# Reshaping an antibody Fv against a DUF951 protein

The target is a DUF951 domain-containing protein from Aureimonas: MPRRDNIGLTLKQTHDLGMLIRVRCNMCRRTRHYHSADMLMLLGNIEVDSMMGRLKCEGCGLKDATEVYAVDPPASERQSIRVRTLTAIKIIRRPVWRED

The starting Fv, numbered sequentially along each chain, is: VH: EVQLQESGPSLVKPSQTLSLTCSVTGDSSRINVWSWIRKFPGNKLEYMGYIFNSGNTLYHPSLKSRISITRDTSKNQHYLQLSSVTTEDTATYYCANGGLEYWGEGTLVTVSA VL: DIVLTQSPATLSVTPGDSVSLSCRASQSVDHALHWYQQKSHESPRLLIKYSYERASGIPSRFSGSGSGTDFTLSINSVETEDFGMYFCQQDATKRETFGGGTKLEIK

This is the structural model for those sequences.
Amino acid sequence: MPRRDNIGLTLKQTHDLGMLIRVRCNMCRRTRHYHSADMLMLLGNIEVDSMMGRLKCEGCGLKDATEVYAVDPPASERQSIRVRTLTAIKIIRRPVWRED
Amino acid sequence: EVQLQESGPSLVKPSQTLSLTCSVTGDSSRINVWSWIRKFPGNKLEYMGYIFNSGNTLYHPSLKSRISITRDTSKNQHYLQLSSVTTEDTATYYCANGGLEYWGEGTLVTVSA
Amino acid sequence: DIVLTQSPATLSVTPGDSVSLSCRASQSVDHALHWYQQKSHESPRLLIKYSYERASGIPSRFSGSGSGTDFTLSINSVETEDFGMYFCQQDATKRETFGGGTKLEIK
């Protein structure tokens, strides 16, 4: 198992601790920060480690190039971090059929 | 834990192809990028390129015509090939994951006649 | 390419001293700046990722700060096992680069 800084932390726990979620695409070199509460709303109370493979990069579309961490930057560093805020969730209905 | 180990010849003649293997043991299920780095005499480090689990690669532009990084997922191995080597390619070669958290022990490759 | 300039090239200290190592980037790398230690006869070891975040298992005497172009690695109360080379590395672009290194040596 690769060493992970946040073994066992859930999204609710990271929210309660005031942490951010950092998502990095190693292909595009894009780094995004998110509020834990927004990720909790979007994904439910899953472990942060299990977010790997569930997030697609908006630039290249790859899931296997992304890394996800819960981070707690010191106050001095938070001033230079831009955080994405969830504004809406769109629900798309996709029917699935089978013959009986 | 993940362990990485480089293997291959320590001496390569000019104009030949340098071929190295990175063998990965331990739990690599969360690692999705594999990279090669080299360290020249004089402590200069160069990031050579990497391969993603998808098979996509990114190479340093100065090496693009000479480098190939491939993988064999059944053996849990990744390979570096560097063609048309010169004495300027003499370096210690490392394999690592994309975030450079796990490094192999390194292998010195000398290019000389 | 983004050039990383590390200073000083060599830093001679006595165990117990506190030191700061500088890495300056030729253009902004935001927080995508990482620090590595390499002791004699060892592979590089990740110390600090994303400017400020200690890697797993790294003692708290190591800390990092900065964003944009100016970055600092600080070692509070240097221990004998800390002597060796220190490199910064950026991956803000697809053309990753390393700094030239700072040698931390015993006075």

All structures and binding changes here are computed, not measured.

## The VL loops and the target's arginines

The first variant combines VH p.Asp27Leu with VL p.Lys49Asn + p.Ser51Tyr + p.Thr93Gln. Of the original residues, only VL Lys49 makes a firm contact, a salt bridge to target Asp5. The modelled binder appears to bind less tightly, so the starting design stays. VL Tyr51 hydrogen-bonds to target Glu77, but VL His31 and Gly66 stop doing so and the salt bridge disappears, probably a poor trade.

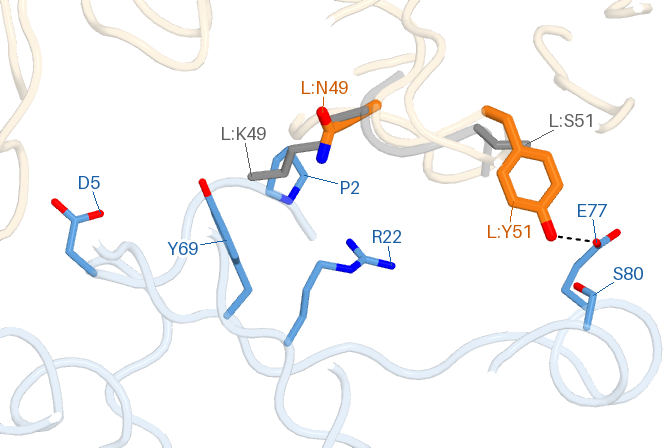
VL p.Lys49Asn + p.Ser51Tyr near target Asp5, Arg22 and Glu77, with old side chains gray, new ones orange and target residues blue. The close-ups each come from a single predicted structure, whose polar contacts are dashed; the text counts only contacts that most of the models share.

Next comes VL p.Tyr50Met + p.Tyr52His + p.Ser56Pro + p.Thr93Arg. VL Tyr50 lies against target Arg22 and Arg24, and VL Tyr52 against target Pro73, Pro74 and Glu77. The prediction suggests far worse binding. No reliable complex emerges, perhaps because these arginines and prolines favor broad tyrosine rings.

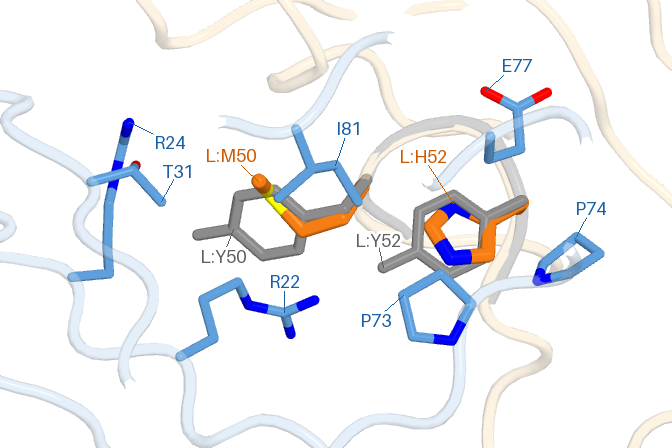
VL p.Tyr50Met + p.Tyr52His overlaid on the earlier pose, near target Arg22, Arg24 and Pro73.

VH p.Tyr50Leu + VL p.Tyr50Leu replaces that same VL Tyr50 and a VH tyrosine that hydrogen-bonds to target Arg29 and the Asn26 backbone. The pair sharply reduces predicted affinity. The binder's placement becomes uncertain, and neither mutation can be blamed alone.

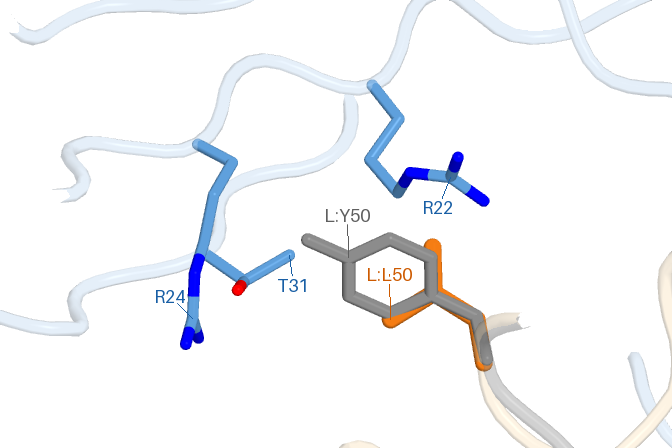
VL p.Tyr50Leu overlaid on the earlier pose, near target Arg22, Arg24 and Thr31.

VL p.Ser56Asn + p.Thr93Ser changes residues that graze target Arg3 and Arg29, respectively. The computed verdict is roughly neutral, and neither mutation is kept. Both new side chains remain peripheral, which probably explains the tolerance.

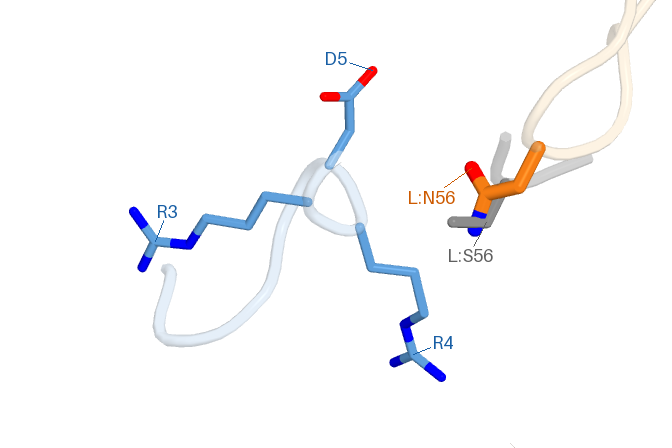
VL p.Ser56Asn near target Arg3, Arg4 and Asp5.

In VH p.Gly99Tyr + VL p.Asp91Pro, the glycine has no lasting contact, while the aspartate forms salt bridges with target Arg24 and Arg29 and a backbone hydrogen bond to Arg24. Predicted binding suffers greatly. The pose is unresolved; proline removes the charge and may distort CDR-L3.

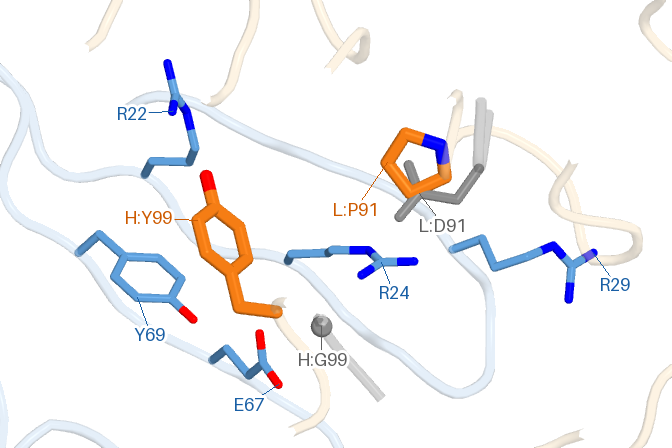
VH p.Gly99Tyr + VL p.Asp91Pro near target Arg24, Arg29 and Tyr69.

VL p.Tyr52Lys + p.Asp91Glu alters both the ring on the target's prolines and the acid between its arginines. Next to the best design so far, this variant is expected to bind far worse. It yields no dependable structure. Glutamate keeps the charge, so its extra length or the lysine may be responsible.

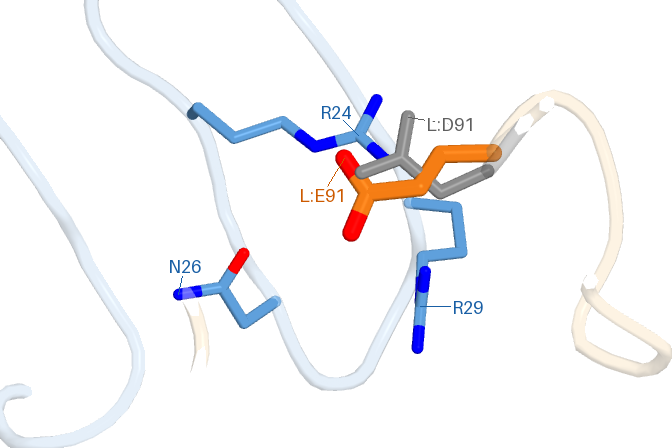
VL p.Asp91Glu overlaid on the earlier pose, near target Arg24, Asn26 and Arg29.

VL p.Ala55His + p.Ser56Gly + p.Asp91Asn + p.Glu96Ile includes both acids that pair with target Arg29. With these mutations, the modelled binder appears to bind much less tightly. It finds no convincing placement, plausibly because the arginines lose their countercharges.

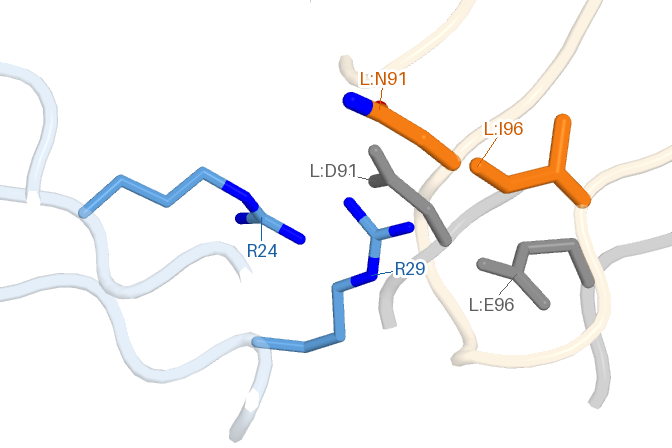
VL p.Asp91Asn + p.Glu96Ile near target Arg24 and Arg29.

VH p.Ser29Tyr + VL p.Glu53Phe replaces a serine brushing target Met52 and a glutamate that pairs with target Arg22 while lying near Asp5. The model points to much worse binding. New contacts are uncertain, but phenylalanine cannot supply the salt bridge.

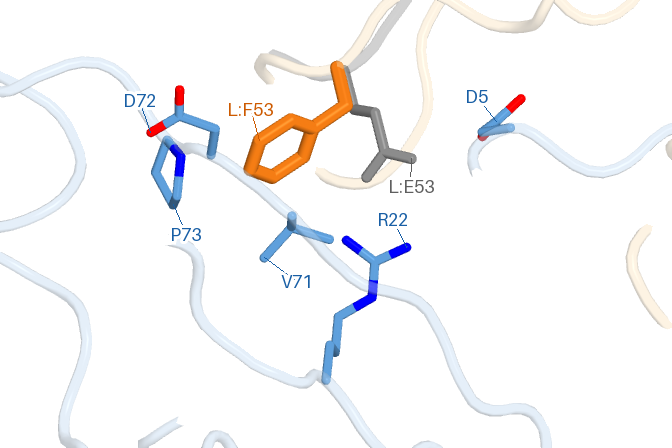
VL p.Glu53Phe overlaid on the earlier pose, near target Asp5 and Arg22.

VL p.Tyr52Ile + p.Ala92Gln changes the tyrosine on the target's prolines and an alanine skimming target Arg24 and Arg29. These substitutions greatly reduce predicted affinity. Without a trustworthy pose, lost ring packing and crowding by glutamine both remain possible.

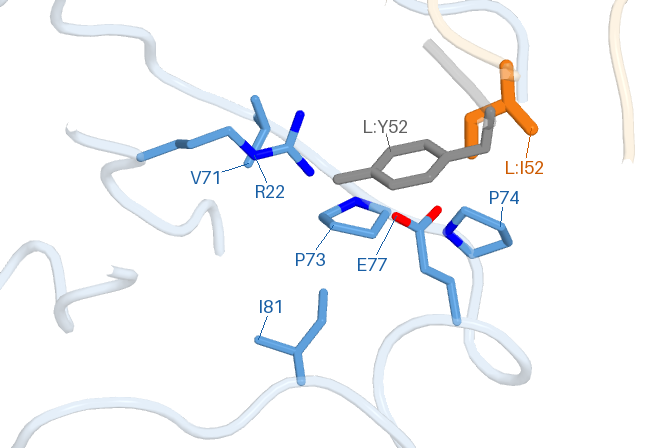
VL p.Tyr52Ile near target Pro73, Pro74 and Glu77.

VH p.Gly99His + p.Tyr102Ile, at positions without stable contacts, accompanies VL p.His31Trp + p.Tyr52Val. VL His31 hydrogen-bonds to target Glu77 and Ser80, beside the patch under VL Tyr52. The computed verdict is strongly unfavorable, leaving the starting design in place. The complex is poorly defined, possibly because two neighboring contacts change together.

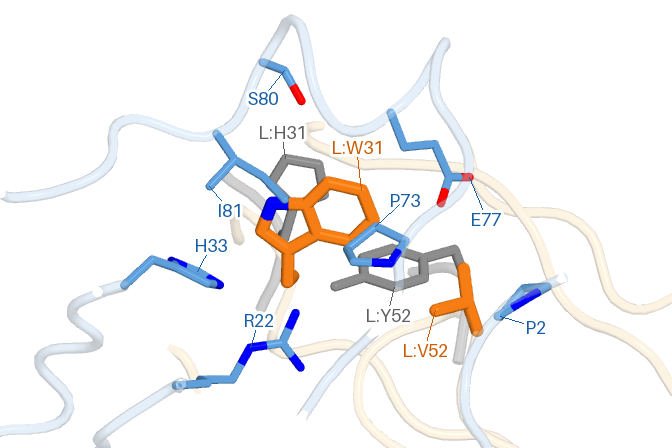
VL p.His31Trp + p.Tyr52Val near target Pro73, Glu77 and Ser80.

## Where both chains meet the target's Asn26 loop

VH p.Asn32Leu + p.Tyr50Val + p.Gly99Asn comes with VL p.Ala32Glu. VH Asn32 hydrogen-bonds to the backbone of target Asp64 and Thr66, VH Tyr50 holds target Asn26 and Arg29, and VL Ala32 just reaches target Arg24. Predicted binding improves, and all four mutations are carried forward.

VH Leu32 now rests against target Gly53 and Glu67. VL Glu32 forms a salt bridge with target Arg24 and a hydrogen bond with Thr31. VH Val50 loses contact, but VH Tyr47 takes over the hydrogen bond to target Arg29. New packing and another acid facing the basic patch may together outweigh the lost bonds.

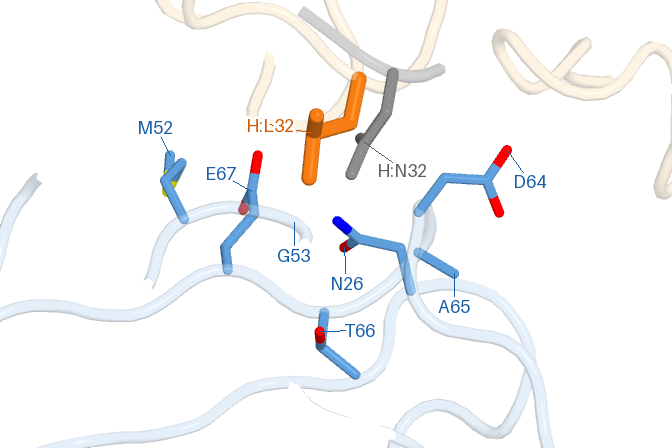
VH p.Asn32Leu near target Gly53, Asp64 and Glu67.

VH p.Val33Ser + VL p.Glu96Asp changes a valine touching target Asn26 and a glutamate paired with target Arg29. This variant is predicted to bind better than the best design so far, and replaces it. The shorter VL Asp96 keeps the salt bridge, while VH Ser33 has no persistent contact. The gain may be indirect: VH Asn99 now hydrogen-bonds to target Tyr69, and VH Asn56 meets target Leu62.

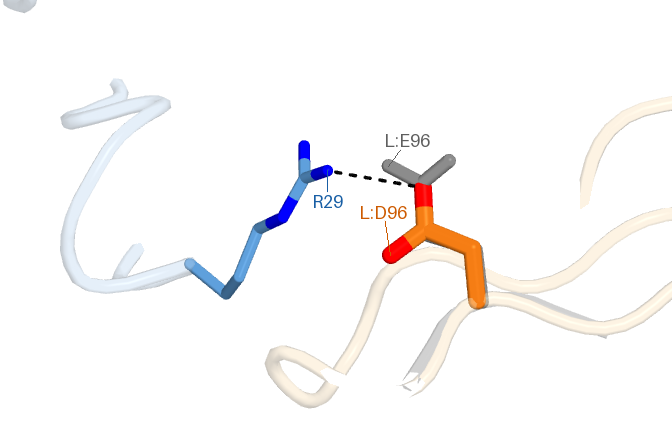
VL p.Glu96Asp beside target Arg29.

## The target's Asp64 loop and Glu77 helix

VH p.Arg30Ala + p.Phe52Arg + p.Ser54Pro is combined with VL p.Asp91Glu. In order, the old residues engage target Asp49, the Asn26 and Asp64 loops, Asp64 itself, and Arg24. The modelled binder appears to bind far less tightly, so the mutations are dropped. No clear pose remains to separate four possible causes.

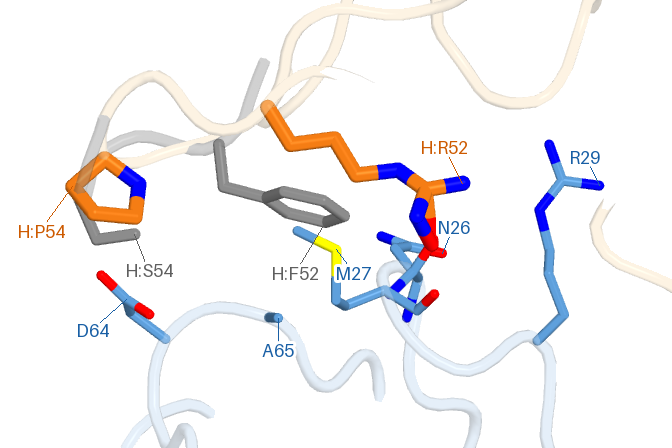
VH p.Phe52Arg + p.Ser54Pro near target Asn26, Met27 and Asp64.

VH p.Tyr102Trp joins VL p.His31Tyr + p.Glu53Gln + p.Thr93Tyr. VL His31 contacts target Glu77, Ser80 and Ile81, and VL Glu53 pairs with target Arg22; the others touch little. The prediction suggests worse binding. Although VH Trp102 reaches target Pro2 and Arg4 and VL Tyr31 stays on the helix, VL Gln53 gives up its salt bridge and VH Tyr47 releases target Arg29. These losses may dominate, though VL Glu32 picks up target Arg22.

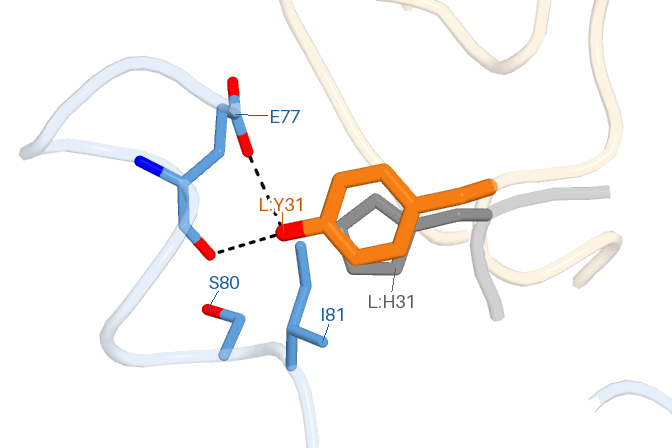
VL p.His31Tyr near target Glu77, Ser80 and Ile81.

VH p.Phe52Leu comes with VL p.Glu32Gln + p.Glu53Arg + p.Lys94Leu. The phenylalanine covers target Asn26, Met27, Asp64 and Ala65, and the glutamates engage target Thr31 and Arg22. The combination markedly reduces predicted affinity. Its geometry is unreliable, but removing two acids and adding an arginine probably suits the basic patch poorly.

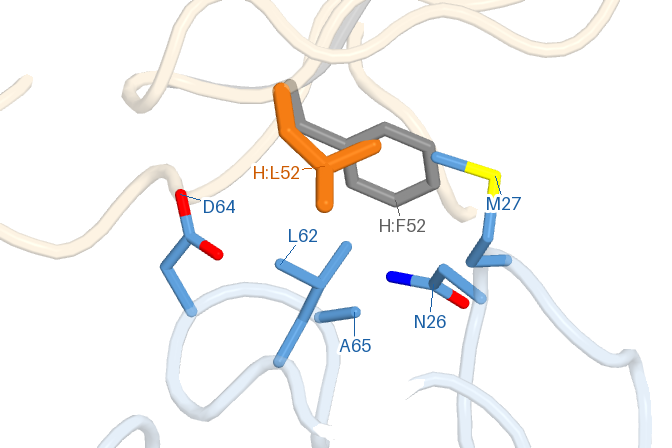
VH p.Phe52Leu near target Asn26, Met27 and Ala65.

In VH p.Leu32Asn + p.Asn56Asp with VL p.His31Asn + p.Ala92Ser, the leucine sits against target Met52, Gly53 and Asp64, the asparagine against Leu62, and the histidine on the Glu77 helix. The computed verdict is unfavorable. VH Asn32 trades packing for a hydrogen bond to the target Asp64 backbone, and VL Asn31 loses the helix hydrogen bonds. Either could contribute.

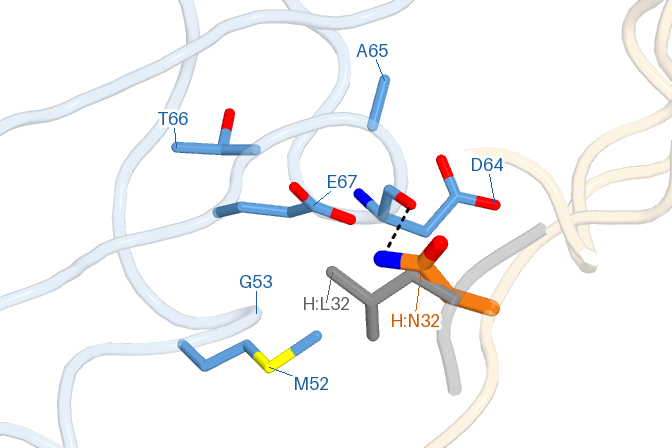
VH p.Leu32Asn near target Met52, Gly53 and Asp64.

VH p.Arg30Ile + p.Asn53Gln + p.Ser54Asp accompanies VL p.Lys94Arg. VH Arg30 pairs with target Asp49, VH Asn53 and Ser54 hydrogen-bond to target Asp64, and the lysine is marginal. Predicted binding suffers badly. VL Arg94 gains contact with target Met27, but the Asp49 bridge vanishes and VH Asp54 sits against target Asp64, where like charges probably repel.

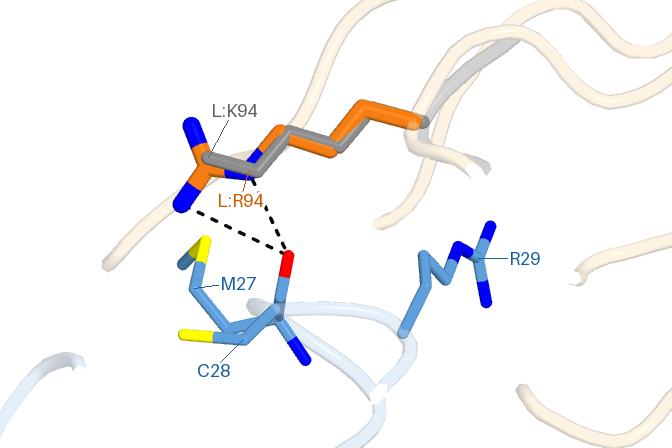
VL p.Lys94Arg near target Met27, Cys28 and Arg29.

VH p.Phe52Tyr + p.Ser54Ala + p.Tyr102Met with VL p.Tyr52Ala revisits the contacts with the target's Asn26 and Asp64 loops and its prolines. Next to the best design so far, it is expected to bind worse. VH Tyr52 adds a hydrogen bond to the target Asn26 backbone, but VH Ala54 lacks the side-chain bond to target Asp64 and VL Ala52 no longer covers target Pro73, which may cost more.

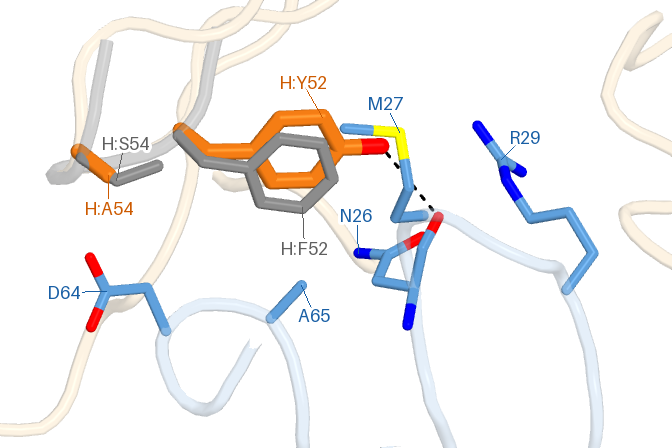
VH p.Phe52Tyr + p.Ser54Ala near target Asn26, Met27 and Asp64.

## The whole interface

The best design overall carries VH p.Asn32Leu + p.Val33Ser + p.Tyr50Val + p.Gly99Asn and VL p.Ala32Glu + p.Glu96Asp. Its interface is modelled with confidence, and it is predicted to bind far better than the start.

Its sequence is: VH: EVQLQESGPSLVKPSQTLSLTCSVTGDSSRILSWSWIRKFPGNKLEYMGVIFNSGNTLYHPSLKSRISITRDTSKNQHYLQLSSVTTEDTATYYCANGNLEYWGEGTLVTVSA VL: DIVLTQSPATLSVTPGDSVSLSCRASQSVDHELHWYQQKSHESPRLLIKYSYERASGIPSRFSGSGSGTDFTLSINSVETEDFGMYFCQQDATKRDTFGGGTKLEIK

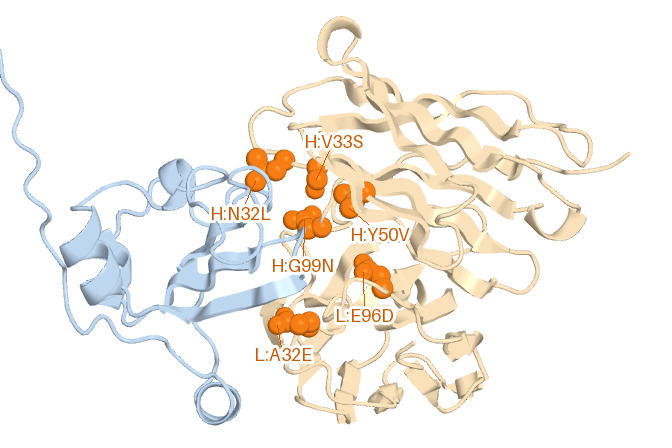
The final complex, with the target pale blue, the binder pale orange and the changed side chains as orange spheres.

The predictions favor acids facing the target's arginines: VL Glu53 at Arg22, VL Asp91 at Arg24 and VL Asp96 at Arg29, with VL Glu32 bonding to nearby target Thr31. Around them they favor rings: VL Tyr50 on target Arg22, VL Tyr52 on the prolines, VL His31 on the Glu77 helix and VH Phe52 across two loops. VH also supplies Leu32 for packing, Arg30 for target Asp49, and small polar side chains, Ser54 and Asn99, for target Asp64 and Tyr69.

They disfavor stripping away those acids, placing an acid against target Asp64, or giving up established contacts for new ones at the rim. Every variant that changes VL Asp91 or VL Tyr52 fares worse, even when the charge is kept. Because the mutations always come in groups, each single-position preference remains an inference.